Substitutions in a nanobody designed against toxin ParE1/3/4

The target is toxin ParE1/3/4 from Hyphomicrobiales.

Target sequence: MRHIRWSTAAEADFDEIITFIAAANHVAAEKIEQLIEDRVDRLRDFPNLGRIGKPENTRELLIIGTPYFAVYILDSDPLVLRILHGAQRWPPTDPE

Starting nanobody, numbered sequentially along the chain: EVQLVESGGGLVQAGGSLRLSCVASGINIKGHFMAWYRQPPGNERDWVATIVGDFAMYADSVKGRFTVSRDNAKNTLYLQMNSLEPEDTATYYCWDNDSDIWGQGTLVTVSS

In silico complex, binder last:
């Protein structure tokens, strides 16, 4: 069974998103947090679920119901690199 | 069987308004995490708005012009679209998180 790994940047992205939503509505933040976690967890069984990304060897998993997407790579296990808003620039000129 | 059926689309002139409906059957949508998406011709499906209980958020391109709402008595999700622009032309879909079901879509065409 595959194990989902999260980069430090992806964890920070996720925390920022949830903190932003929670400032307006804690219940919405909890539901969106669970949605993102559930969608990323699908990569355990379906690692090719995301579309081919722009940087070589990356994939992008759209988080349906939100404007966000997960950028990940397939090493031996999926590694989530970022959680980005669809309006954010990607790939960035100044990566975090 | 869970179904979502969108309606209210059509041809409208720029500056006009439309209200889309998404009627749910087989589930009660009260408080549900739901969204509106749109697919412009020849493009991918884009996020428009999300509603979770009383909380709503909107894509920047529609903020201030579109309002998502829910009528629990009619088990219906609405998208009020005002000040329509040709760039709003798309097939609009509703989606429900709990059932993970999409509607069939309703076409909105905004002429200049």
């Amino acid at each position: 069974m595959r194990h989902i790994r999260w980069s430090t940047a992806a964890e920070a992205d996720f925390d920022e998103i949830i903190t932003f939503i929670a400032a307006a509505n804690h219940v919405a933040a909890e539901k969106i947090e669970q949605l993102i976690e559930d969608r990323v967890d699908r990569l355990r069984d379906f690692p090719n679920l995301g579309r081919i990304g722009k940087p070589e060897n990356t994939r992008e998993l759209l988080i349906i119901g939100t404007p966000y997407f997960a950028v990940y790579i397939l090493d031996s296990d999926p590694l989530v690199l970022r959680i980005l808003h669809g309006a954010q620039r990607w790939p960035p000129t100044d990566p975090e | 069987e869970v179904q979502l059926v969108e309606s209210g689309g059509g041809l409208v002139q720029a500056g006009g308004s439309l209200r889309l409906s998404c009627v749910a059957s087989g589930i009660n949508i009260k408080g549900h995490f739901m969204a509106w998406y749109r697919q412009p011709p020849g493009n991918e499906r884009d996020w428009v708005a999300t509603i979770v209980g009383d909380f709503a958020m909107y894509a920047d391109s529609v903020k201030g012009r579109f309002t998502v709402s829910r009528d629990n008595a009619k088990n219906t999700l609405y998208l009020q679209m005002n000040s329509l622009e040709p760039e709003d032309t798309a097939t609009y879909y509703c989606w429900d998180n709990d059932s993970d079901i999409w509607g069939q879509g309703t076409l909105v065409t905004v002429s200049s």

All structures and binding effects described here are predicted by computation, not measured in a laboratory.

Trial 1 changes the binder's G to D at position 31, a CDR1 site with no stable target contact. Predicted affinity is essentially unchanged. The aspartate finds no partner either, and the starting design remains the baseline.

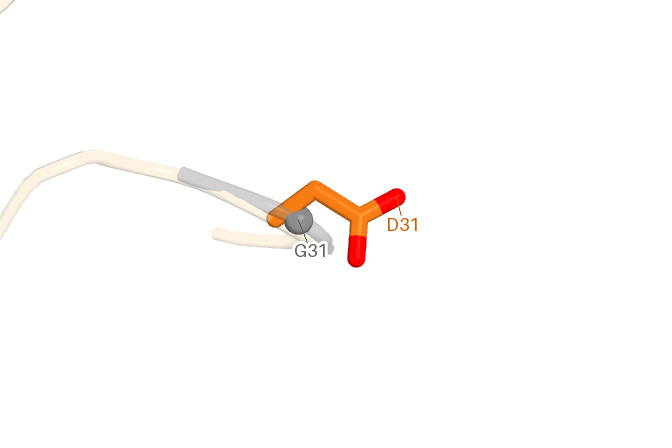
G to D at position 31, with no target residue nearby; close-ups show old side chains gray, new ones orange and target residues blue. Throughout, dashed lines are the polar contacts of just the one model drawn; the text goes by what most predictions agree on, which may be fewer bonds.

Trial 2 changes V to R at position 52, F to W at 55 and W to Y at 95. In CDR2, V52 touches target A28 and K31, and F55 touches target I21, A24, N25 and A28; in CDR3, W95 contacts target I64 and G65. Predicted affinity falls sharply, and the variant is dropped. No reliable complex emerges. Arginine beside a target lysine may be unfavorable, but the changes cannot be separated.

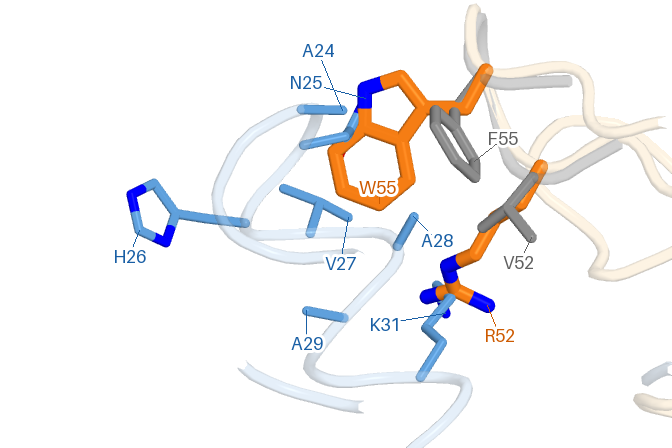
Changes at positions 52 and 55, overlaid on the baseline pose near target A24, A28 and K31.

Trial 3 changes A to L at position 56, a CDR2 site without steady target contact. Predicted affinity rises, and this becomes the baseline. Leucine makes no consistent contact either, so the contacts do not explain the gain.

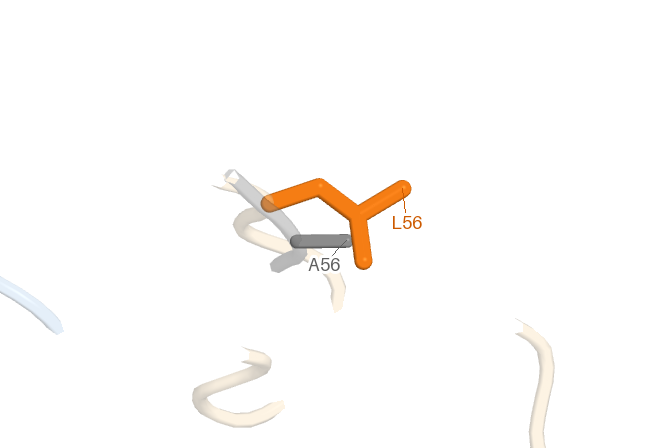
A to L at position 56, with no target residue nearby.

Trial 4 changes F to I at position 33 and F to Y at 55. In CDR1, F33 touches target K31, I32, L35 and G65, while F55 rests against target I21, A24, N25 and A28. Predicted affinity increases, and both changes are kept. I33 retains target K31 and L35, and Y55 keeps all four partners. Binder N97 now reaches target L35, and binder D100 forms a salt bridge with target R39. The smaller residue at 33 may let CDR3 settle closer, though neither change is tested alone.

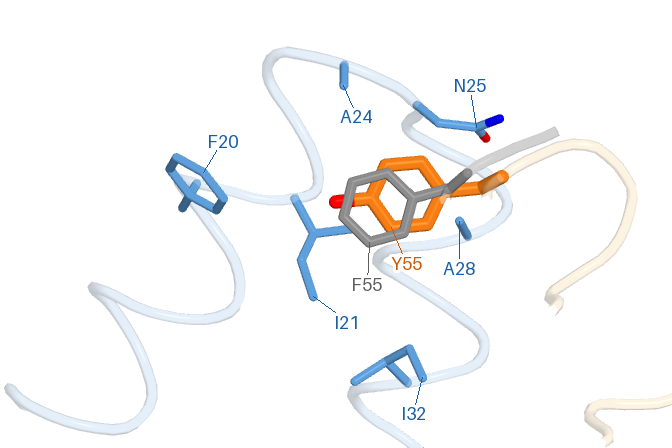
F to Y at position 55, near target I21, A24, N25 and A28.

Trial 5 changes T to R at position 50 and D to K at 100. T50, in CDR2, hydrogen-bonds to the target's G65 backbone, and D100 pairs with target R39. By the model, this variant is much less likely to bind, and it is discarded. Its placement is uncertain. Arginine may crowd the target loop, and lysine may be repelled by target R39.

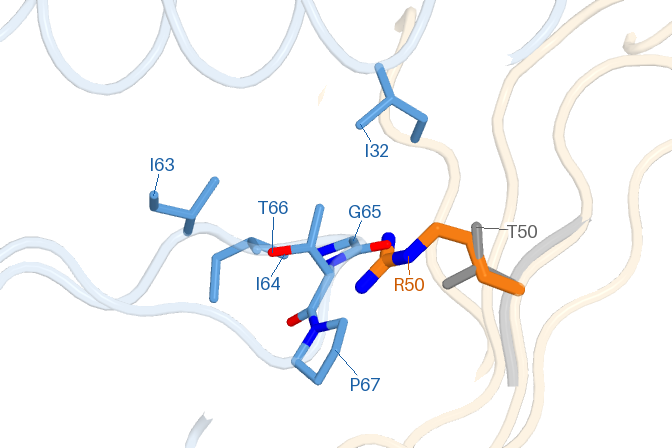
T to R at position 50, overlaid on the baseline pose near target I64, G65 and T66.

Trial 6 changes I to L at position 33, V to T at 52 and Y to M at 55. Together the original residues cover a helical stretch of the target, including I21, A28, K31, I32 and L35. Predicted affinity drops steeply, so the baseline stands. No dependable pose is found, suggesting that this surface is sensitive to side-chain shape or polarity.

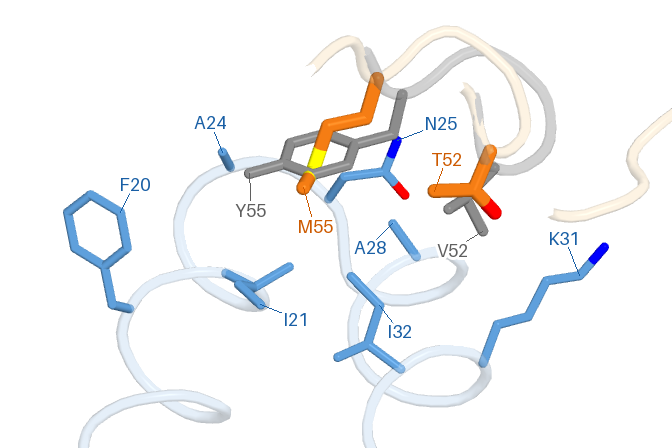
Changes at positions 52 and 55, near target I21, A28, K31 and I32.

Trial 7 changes V to W at position 52, where valine sits against target A28, K31 and I32. A large decrease in predicted affinity rules the change out. The model cannot place the binder confidently, probably because the indole ring is too large for the space.

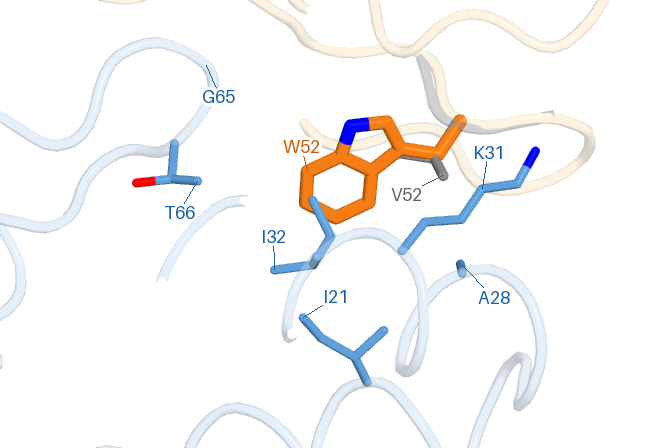
V to W at position 52, overlaid on the baseline pose near target A28, K31 and I32.

Trial 8 changes G to D at position 31 and N to S at 97. Binder G31 now has a backbone hydrogen bond to target K31, and N97 touches target L35 and hydrogen-bonds to target R39. Predicted affinity rises, and the pair enters the baseline. D31 keeps the backbone bond, while S97 has no steady contact. Aspartate may complement the nearby lysine, but it was neutral in trial 1, and the source of the gain is unclear.

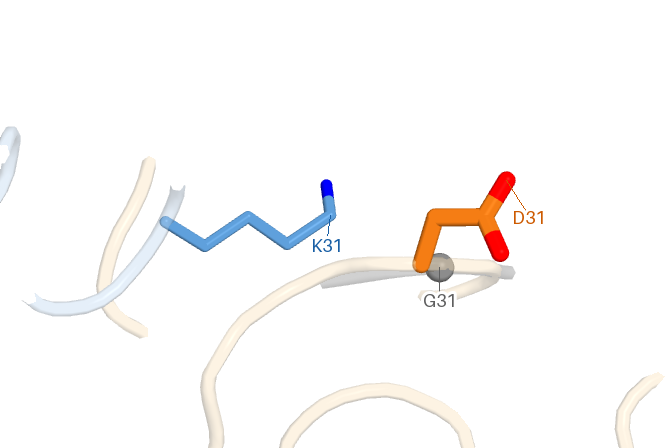
G to D at position 31, beside target K31.

Trial 9 changes I to G at position 33 and Y to Q at 55. I33 contacts target K31 and L35, and Y55 covers target I21, A24, N25 and A28. The variant is far less likely to bind, by the model, and is set aside. It has no reliable pose, plausibly because both changes remove nonpolar surface.

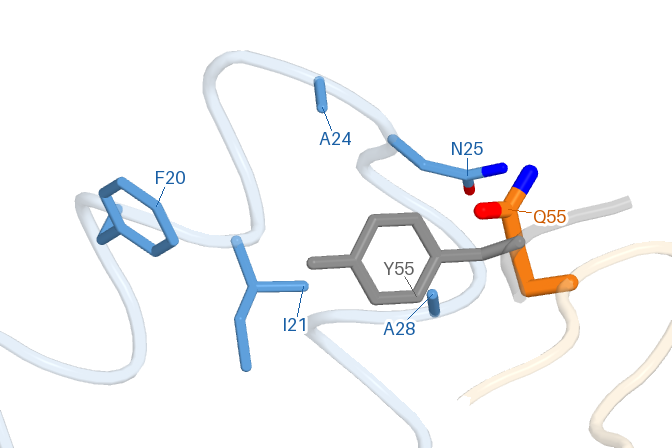
Y to Q at position 55, near target I21, A24, N25 and A28.

Trial 10 changes only Y to N at position 55, replacing the ring that lies on those same four target residues. Predicted affinity decreases greatly, and tyrosine stays. Asparagine merely grazes them, and seems too short and polar for this largely nonpolar patch.

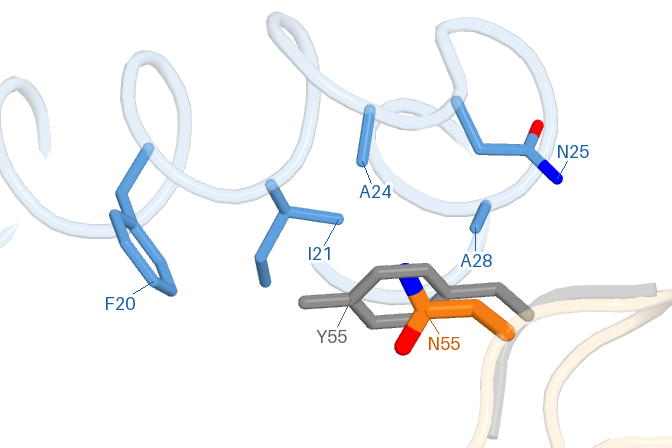
Y to N at position 55, near target I21, A24, N25 and A28.

Trial 11 changes T to Y at position 50, the hydrogen-bond partner of the target's G65 backbone. Predicted affinity falls sharply, and threonine is retained. No confident complex forms. Tyrosine also has a hydroxyl, but its ring probably does not fit so close to the target loop.

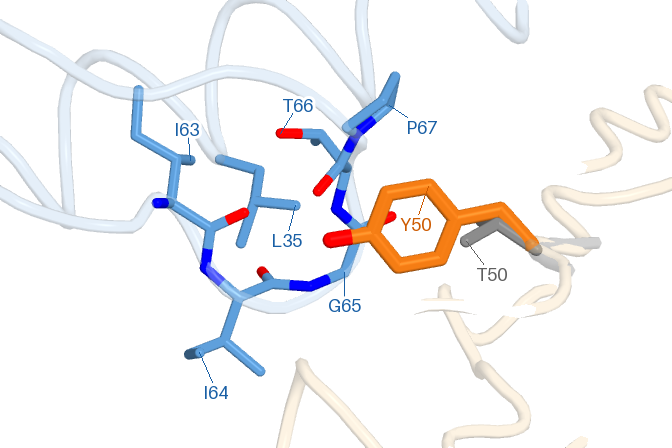
T to Y at position 50, overlaid on the baseline pose near target I64, G65 and T66.

Trial 12 changes Y to A at position 55, again replacing the contact with target I21, A24, N25 and A28. The baseline holds, as predicted affinity decreases substantially. Alanine reaches only target N25, suggesting that the patch needs a broad side chain as well as a nonpolar one.

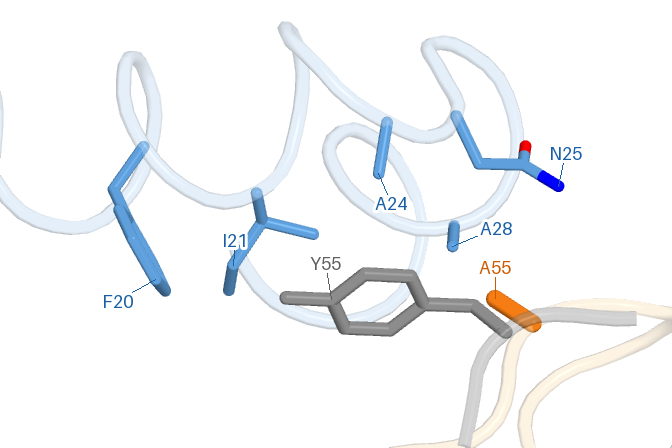
Y to A at position 55, near target I21, A24, N25 and A28.

Trial 13 changes V to K at position 52 and D to E at 100. V52 touches target A28, K31 and I32, and D100 now bridges target R39 and R42. The model makes binding far less likely, and neither change is kept. The pose is unreliable. Lysine, which brings length and positive charge beside target K31, is the likelier cause, since glutamate preserves the charge at 100.

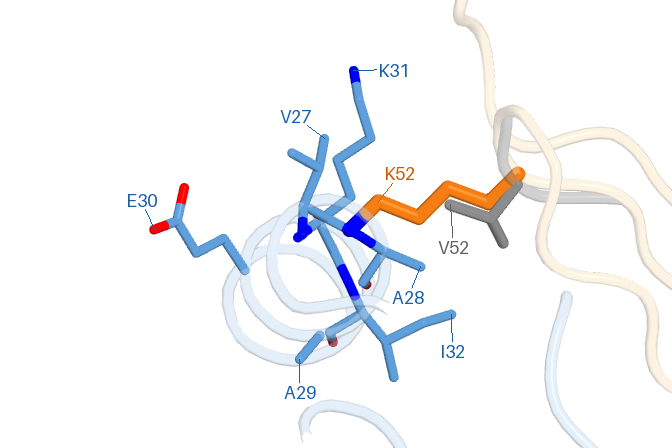
V to K at position 52, overlaid on the baseline pose near target A28, K31 and I32.

Trial 14 changes D to N at position 31, V to L at 52 and Y to P at 55. D31 makes the backbone bond to target K31, while V52 and Y55 contact target residues between I21 and I32. Predicted affinity falls a long way, and the variant is rejected. N31 keeps its bond, but L52 shifts to target V27 and A28, and P55 loses steady contact. Binder L56 gains target A28, while binder Y37 loses target I64 and D100 loses its bridge to target R39, suggesting that the whole binder shifts.

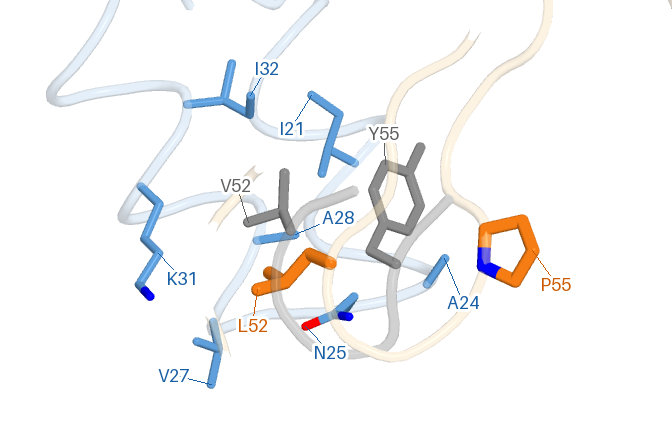
Changes at positions 52 and 55, near target I21, V27, A28 and K31.

Trial 15 changes D to E at position 31, W to Y at 95 and D to E at 100. The original residues contact target K31, target I64 and G65, and target R39 and R42, respectively. Predicted affinity increases, giving a new baseline. All these contacts persist, and E100 also lies against target R39. Binder A35 gains target G65, and S97 gains target L35 and a backbone hydrogen bond with target R39. A smaller ring and a longer acid may allow a closer fit, though no change is isolated.

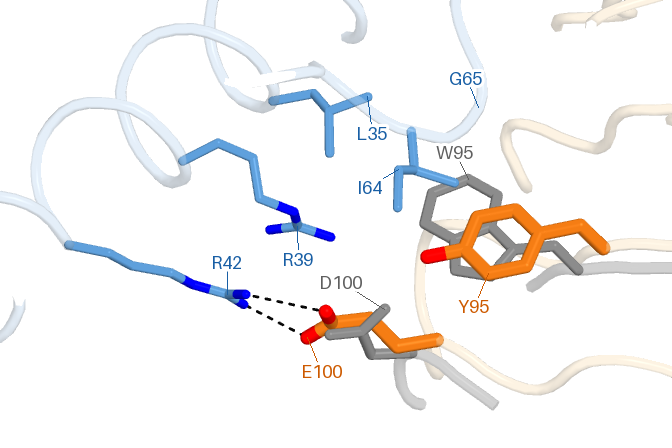
Changes at positions 95 and 100, near target R39, R42, I64 and G65.

Trial 16 changes D to E at position 54, Y to A at 95 and E to Y at 100. D54, in CDR2, brushes target N25, Y95 contacts target I64 and G65, and E100 bridges target R39 and R42. Predicted affinity drops heavily, leaving the baseline unchanged. E54 has no stable contact, and A95 only skims target I64. Y100 touches target I64 and hydrogen-bonds to target R39, but cannot form salt bridges. Binder Y37 trades target I64 for a bond to the target's T66 backbone, and E31 loses its backbone bond. Losing both the ring at 95 and the charge at 100 is a plausible cause.

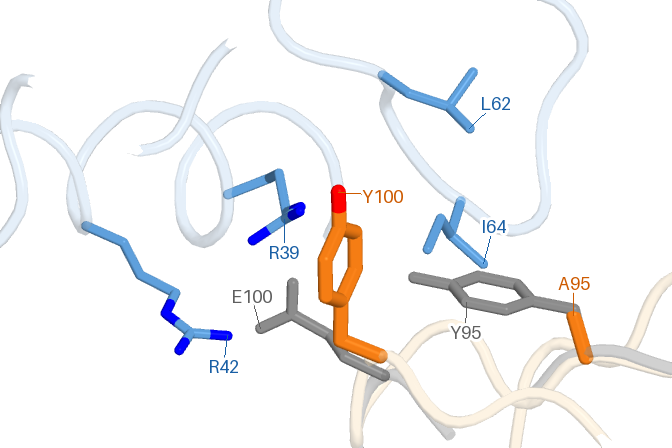
Changes at positions 95 and 100 near target R39, R42 and I64, with the earlier binder overlaid on the new pose.

Trial 17 changes E to K at position 31, M to I at 57 and Y to G at 95. E31 bonds through the backbone to target K31, M57 in CDR2 touches target P67, and Y95 contacts target I64 and G65. This variant is much less likely to bind, by the model, and is not kept. The new lysine scarcely meets target K31, I57 and G95 lack steady contacts, and binder S97 loses target L35. Charge repulsion and lost packing may both contribute.

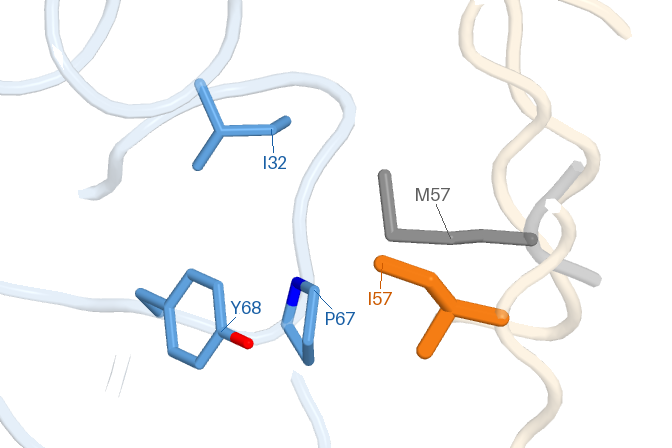
M to I at position 57, near target I32, P67 and Y68.

The best design comes from trial 15, with a confidently modelled interface and a predicted affinity far above that of the start. It carries E31, I33, Y55, L56, Y95, S97 and E100.

Final nanobody: EVQLVESGGGLVQAGGSLRLSCVASGINIKEHIMAWYRQPPGNERDWVATIVGDYLMYADSVKGRFTVSRDNAKNTLYLQMNSLEPEDTATYYCYDSDSEIWGQGTLVTVSS

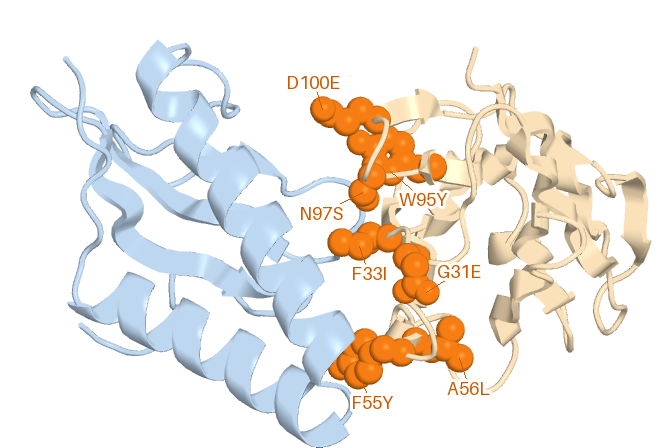
The final complex, with the target pale blue, the binder pale orange and side chains that differ from the start as orange spheres.

Against the target's helical surface from I21 to L35, the predictions favor an aromatic ring at binder position 55, a compact valine at 52 and isoleucine at 33. Against the target's I64 to P67 loop, they favor a small hydrogen-bonding threonine at 50 and an aromatic residue at 95, supported by binder Y37, W47, M57 and W102. Target R39 and R42 suit an acid at binder position 100, and an acid is also accepted at 31, beside target K31. Leucine at 56 is favored for reasons the contacts do not reveal. The predictions argue against bulky residues at 50 or 52 and small ones at 55. With less certainty, since these changes were only tested in combination, they also disfavor removing the ring at 95 or placing positive charge near the target's K31, R39 and R42.